Interviewer: The target is ribonuclease VapC: MAKWVLDASAVLALLANERGAEQVQAALGSAVISAVNLAEVLAKLSDRGATVAELRLVRTSLDIEVRSFGERAALRASTLRGTTKSFGLSIGDRACLALALEEGLPALTTDRAWSALDVGVDVRSLR

The starting binder is: MMTPEEFKKELEEELEKDLEKVLSLENEDAMEELLLDYAEKFRDAERKKPSPKMAKLQREFLYYLIKIYREFRKLMKKIKKKKKKK

In silico complex, binder last:
């Protein structure tokens, strides 16, 4: 049973052994991630020089359930834009929050600014 | 019962034997498949008996696999360079 939604920053912190990695590790076996956030993680690794083969190795080892990002998720994410506009959230950030709302699950992130959001999601900042 | 550290060591030893065979083939697809197979083996073991220690060692093993892949690519570039000069 899923108990957490992770954003891209949380996964990147885990992969880099940065502050918060241990908390992400503890959550990983019961976590889900939006396909949008997975794409962000993989894109960031690609920008840092990872080849397709290396991305496949990362994805295989990163054993997290992925939720598709369809039309319903897109609509939910767009309804968050107005209430989160002043925070400068990306589409990936809003995809994460939309998934958390749909699943009724807390979100894990490294971004401290999320703790000030009033969007009906229990946000746990790793920082 | 095997500890996570003993499991990782045993898997590394198996990989080293398979690497000798695959390196002689000079085939990037074969190397990629081998490394993915080993990533899956560790993932499957962690799924069966999850623990913070297994998860940490899985990340260390992932970086070991990436290191192997990167060294192999350097070798293949050298081999291709020599063949083109001739």
């Amino acid at each position: 049973m899923a108990k957490w939604v992770l954003d891209a920053s949380a996964v990147l912190a885990l992969l880099a052994n940065e502050r918060g990695a241990e908390q992400v590790q503890a959550a990983l076996g019961s976590a889900v991630i939006s396909a949008v956030n997975l794409a962000e993680v993989l894109a960031k690794l690609s920008d840092r020089g990872a080849t397709v083969a290396e991305l496949r190795l990362v994805r295989t080892s990163l054993d997290i359930e992925v939720r598709s990002f369809g039309e319903r998720a897109a609509l939910r994410a767009s309804t968050l834009r107005g209430t989160t506009k002043s925070f400068g959230l990306s589409i990936g950030d809003r995809a994460c929050l939309a998934l958390a709302l749909e699943e009724g699950l807390p979100a894990l992130t490294t971004d401290r600014a999320w703790s000030a959001l009033d969007v009906g999601v229990d946000v746990r900042s790793l920082r | 019962m095997m500890t996570p550290e003993e499991f990782k060591k045993e898997l590394e030893e198996e990989l080293e034997k398979d690497l000798e065979k695959v390196l002689s083939l000079e085939n990037e697809d074969a190397m990629e498949e081998l490394l993915l197979d080993y990533a899956e083996k560790f993932r499957d073991a962690e799924r069966k008996k999850p623990s913070p220690k297994m998860a940490k060692l899985q990340r260390e093993f992932l970086y070991y696999l990436i290191k192997i892949y990167r060294e192999f690519r350097k070798l293949m570039k050298k081999i291709k360079k020599k063949k083109k000069k001739k």

Designer: Every structure and outcome here is computed, not measured.

Interviewer: Is the binder mutation R70M affinity-enhancing, affinity-reducing or neutral?

Designer: Predicted to be strongly affinity-reducing. R70, on binder helix 3, forms a salt bridge with target E54, which uncharged methionine only grazes. The charge probably matters. The start remains the running best.

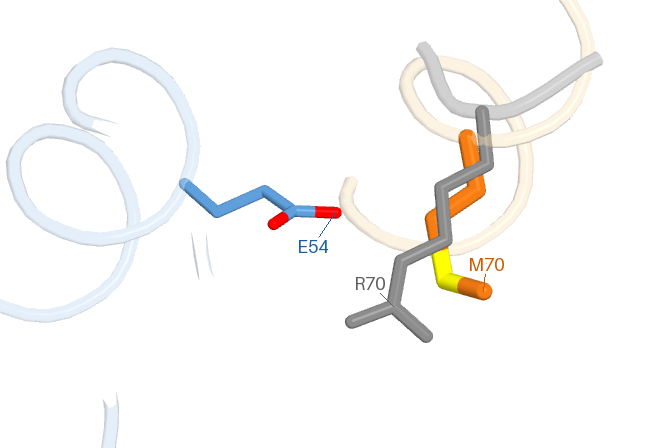
R70M beside target E54, with the old side chain gray, the new one orange and target residues blue. These views use one predicted model apiece and draw its polar contacts as dashes; some don't hold up in repeat predictions, and the text doesn't count them.

Interviewer: Does E40N/K56M/Y63I/R70N strengthen binding?

Designer: No, predicted binding gets much weaker. The mutations remove that salt bridge and Y63's hydrogen bond to the backbone of target L15. The variant cannot be placed reliably, and no single mutation can be blamed.

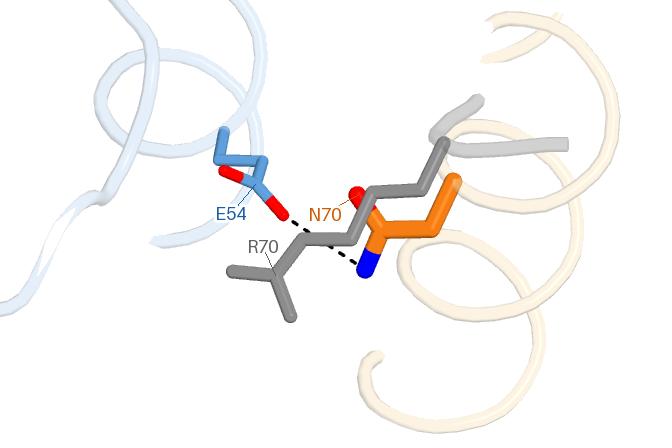
R70N beside target E54.

Interviewer: Assess whether L36W/K56R/Q58F/R70M damages binding.

Designer: It does; modelled binding suffers badly. L36 on helix 2 rested against target R56 and L57, and Q58 hydrogen-bonded to the backbone of target S61. Aromatics might crowd these sites, but the new geometry is uncertain, and R70M was already costly alone.

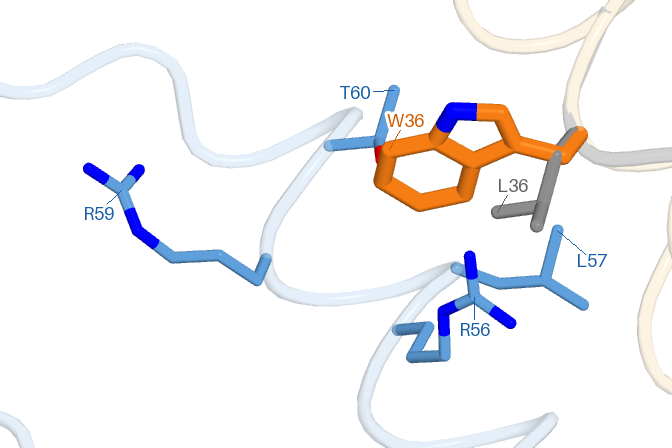
L36W laid onto the earlier pose, with target R56, L57, R59 and T60.

Interviewer: Briefly: E46R and binding?

Designer: Essentially no predicted effect. E46 on helix 2 had no steady partner, and arginine only brushes target D63. Elsewhere, binder E32 loses its salt bridge to target R56. The mutation is not kept.

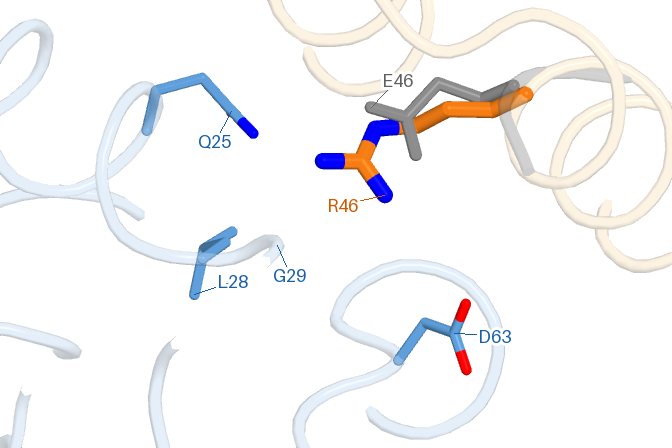
E46R with target Q25, L28 and D63.

Interviewer: Is L35W/P52H/L65M/I66N going to bind worse?

Designer: Yes, far worse in the prediction, with no dependable docking. Binder L65 and I66 lay against target L57 and E54 respectively. A polar residue at 66 or extra bulk at 35 could disturb that patch, though neither is isolated.

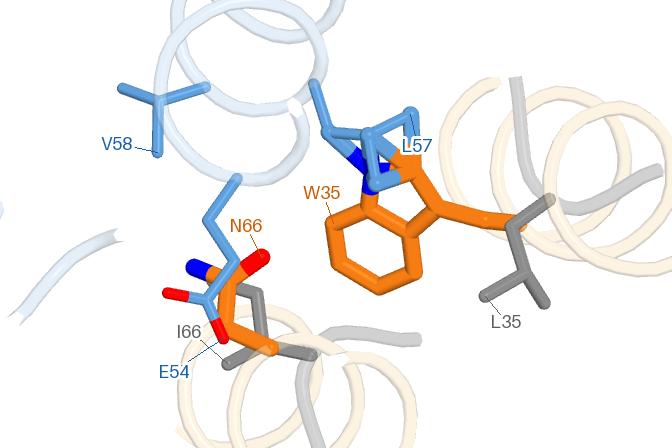
I66N and L35W with target E54, L57 and V58.

Interviewer: How would you classify A55K/Q58M/R59E/R70K?

Designer: As sharply reducing computed affinity. Binder R59 leaned on target L14 and hydrogen-bonded to target N17 and Q25. Reversing its charge may contribute, but without a trustworthy structure the cause stays open. The start is still the running best.

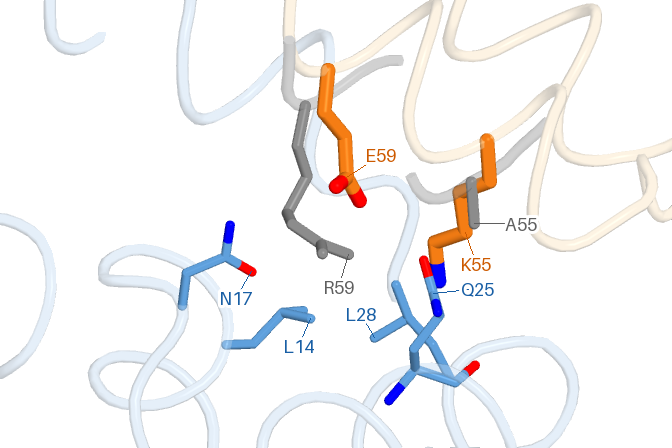
R59E and A55K laid onto the earlier pose, with target L14, N17, Q25 and L28.

Interviewer: Does E40K/A55N/Q58T/R59I strengthen binding?

Designer: Yes, it strengthens predicted binding and becomes the running best. On helix 3, A55 simply rested on target Q25; asparagine hydrogen-bonds to that residue's backbone and reaches target L28. I59 and T58 give up their predecessors' hydrogen bonds but stay against target L14 and S61 respectively, while K40 only skims target T60. Binder E33 takes over from E32 in pairing with target R56. The new backbone bond and a compact hydrophobic neighbor for target L14 plausibly help, but the four mutations share the credit.

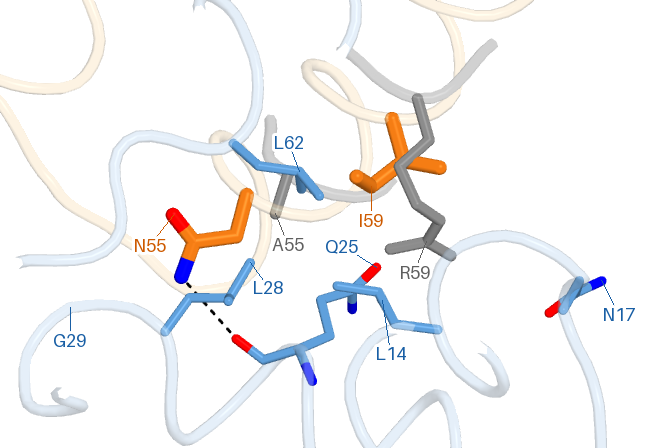
R59I and A55N with target L14, N17, Q25 and L28.

Interviewer: Does I66S damage binding in that design?

Designer: It does; predicted binding suffers greatly, and no clear binding mode remains. I66 only lightly touched target E54, L57 and V58, so its contacts hardly explain the size of the loss. Perhaps it shields a hydrophobic patch that small, polar serine leaves exposed.

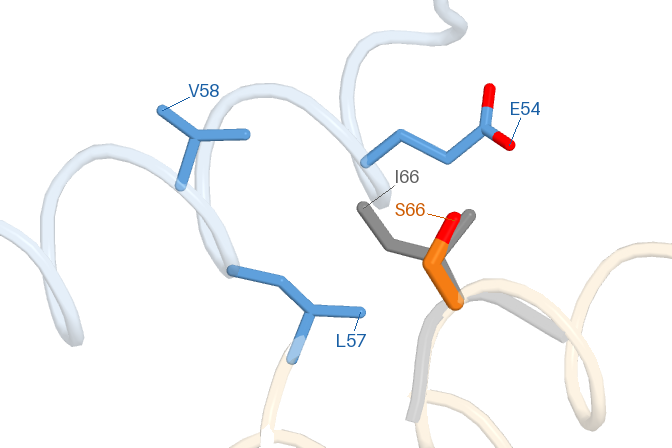
I66S laid onto the earlier pose, with target E54, L57 and V58.

Interviewer: Briefly: R70K and binding?

Designer: No real change is expected, so R70 stays. Lysine loses the salt bridge and hardly meets target E54, much like methionine earlier. Since lysine is tolerated, a nearby positive charge may be enough, although the two rounds begin from different designs.

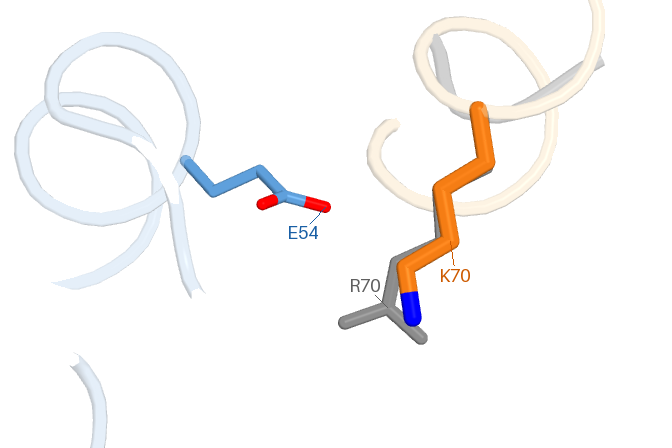
R70K beside target E54.

Interviewer: Is A39G going to bind worse?

Designer: Yes, much worse, as modelled. A39 on helix 2 sits against target T60. Glycine barely reaches it, and binder L36 loses its contact there too. The methyl group probably fills a tight space, and glycine may also loosen the helix.

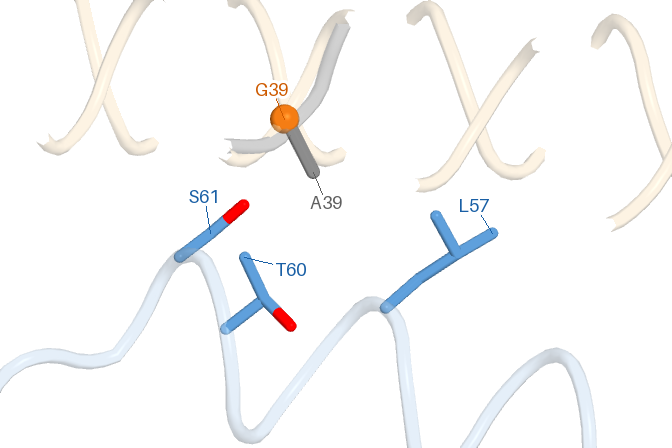
A39G with target L57, T60 and S61.

Interviewer: Classify E46R, this time on the current running best.

Designer: Affinity-enhancing in the prediction, and it is carried forward. Glutamate only grazed target S61, whereas arginine hydrogen-bonds to the backbone of target S61 and L62. Its long side chain carries donors well suited to carbonyl oxygens. The same mutation was neutral earlier, so its value appears to depend on the four mutations adopted in between.

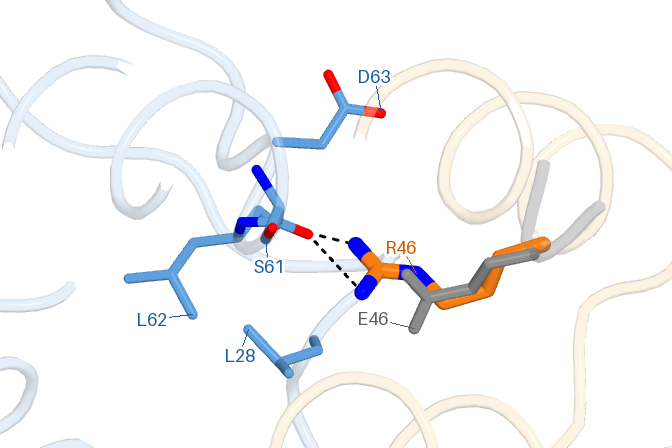
E46R with target L28, S61, L62 and D63.

Interviewer: Does L35I/K40S/R47Y/R73K strengthen binding?

Designer: No, computed binding gets weaker. On helix 2, Y47 replaces a salt bridge to target D63 with a hydrogen bond and packing. Binder positions 36, 40 and 43 all loosen their hold on target T60, and Y69 loses its hydrogen bond to target T51. These losses seem to outweigh I35's closer fit against target L57.

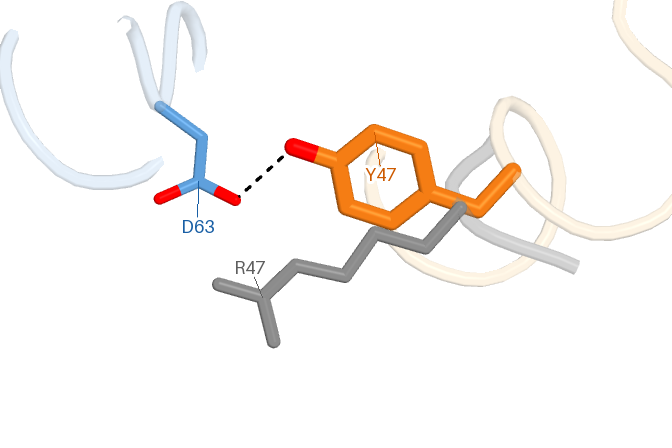
R47Y beside target D63.

Interviewer: Assess whether L36D/R43H/I66M/Y69A damages binding.

Designer: It does; predicted binding suffers severely. D36 gains a salt bridge with target R56 but leaves target T60, as does binder A39. H43 no longer reaches target D63, and A69 lacks tyrosine's contacts with target T51 and A53. M66 settles against target V58, yet the new contacts apparently cannot replace the lost packing.

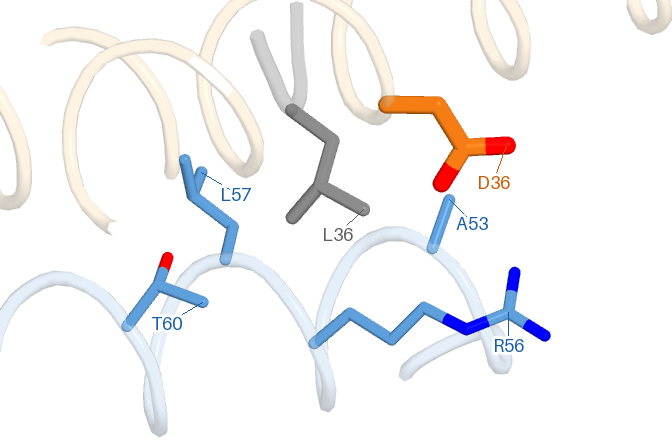
L36D with target A53, R56, L57 and T60.

Interviewer: In short: E32D/E33F/L62R/Y63H and binding?

Designer: They are predicted to impair it. Binder L62 nestled against target L57, V58 and S61; arginine abandons the two hydrophobic residues and hydrogen-bonds to target Q25 and S61. F33 loses the salt bridge to target R56, while H63 keeps the bond to target L15. Again, added polar contacts seem a poor trade for packing.

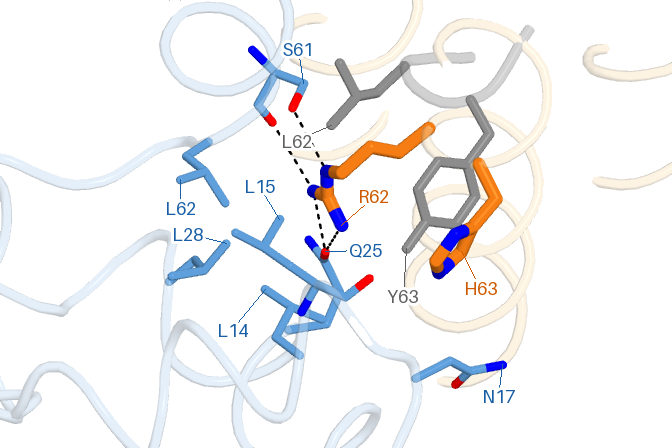
L62R and Y63H with target L15, Q25 and S61.

Interviewer: Will I59Y bind worse?

Designer: Yes, worse by the prediction. Tyrosine still lies against target L14, but binder N55 loses contact with target L28. The larger ring may keep this part of helix 3 from seating closely.

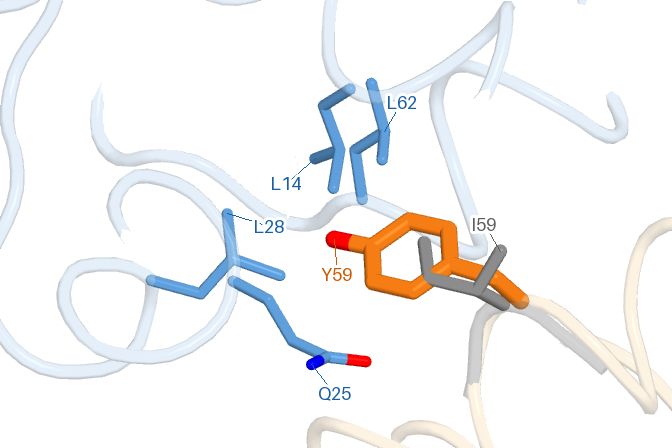
I59Y with target L14, Q25 and L28.

Interviewer: How does E10K/K40E/R46K/I59R classify?

Designer: As reducing modelled affinity. R59 hydrogen-bonds to target L14 and N17, but binder N55 loses its grip on target Q25 and L28, again suggesting that a large residue at 59 displaces its neighbors. K46 keeps the backbone bond to target S61 but not target L62, and E40 withdraws from target T60. Position 10 on helix 1 has no steady contact either way.

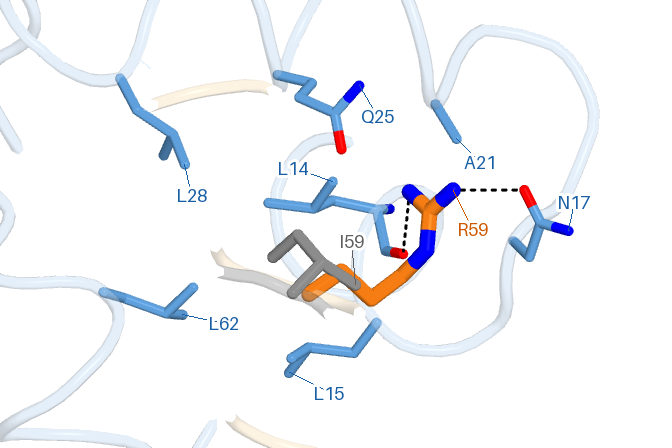
I59R with target L14, N17, Q25 and L28.

Interviewer: Does Y63E strengthen binding?

Designer: No, predicted binding stays about the same, and Y63 is retained. Glutamate loses the hydrogen bond to the backbone of target L15 and finds no other partner, so that bond looks dispensable.

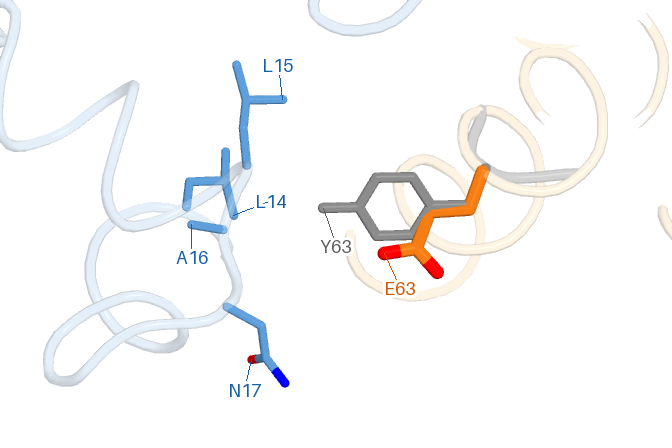
Y63E with target L14, L15, A16 and N17.

Interviewer: Which design is best overall?

Designer: E40K/E46R/A55N/Q58T/R59I, predicted to bind far better than the start, with a confidently modelled interface: MMTPEEFKKELEEELEKDLEKVLSLENEDAMEELLLDYAKKFRDARRKKPSPKMNKLTIEFLYYLIKIYREFRKLMKKIKKKKKKK

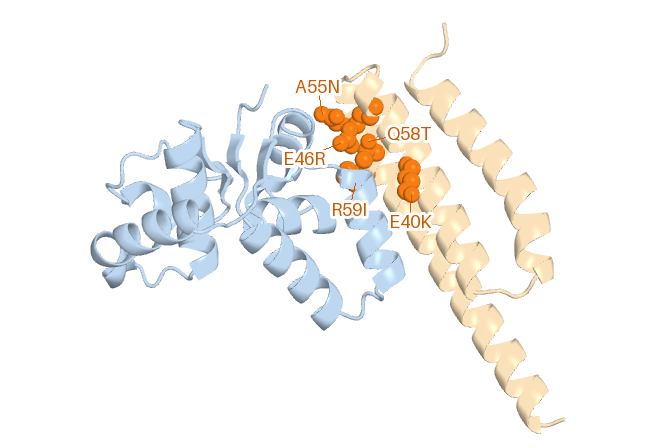
The final complex, with the target pale blue, the binder pale orange and the mutated side chains as orange spheres.

Interviewer: What does this target want from a binder?

Designer: The predictions favor two helices fitted closely around the target stretch from A53 to S61. Binder L36, A39, L62, L65 and Y69 supply the packing, with hydrophobic I66 alongside. Single mutations support A39 and I66; the case for the others rests on contacts and combined mutations.

Around that core, they favor complementary charges: binder E33 facing target R56, R43 and R47 facing target D63, and arginine or lysine at 70 near target E54. They also favor N55 and R46 bonding to the target backbone, in a design with compact I59 against target L14.

They disfavor glycine at binder position 39, serine at 66, an uncharged residue at 70, bulk at 59, and gaining polar contacts at the expense of core packing.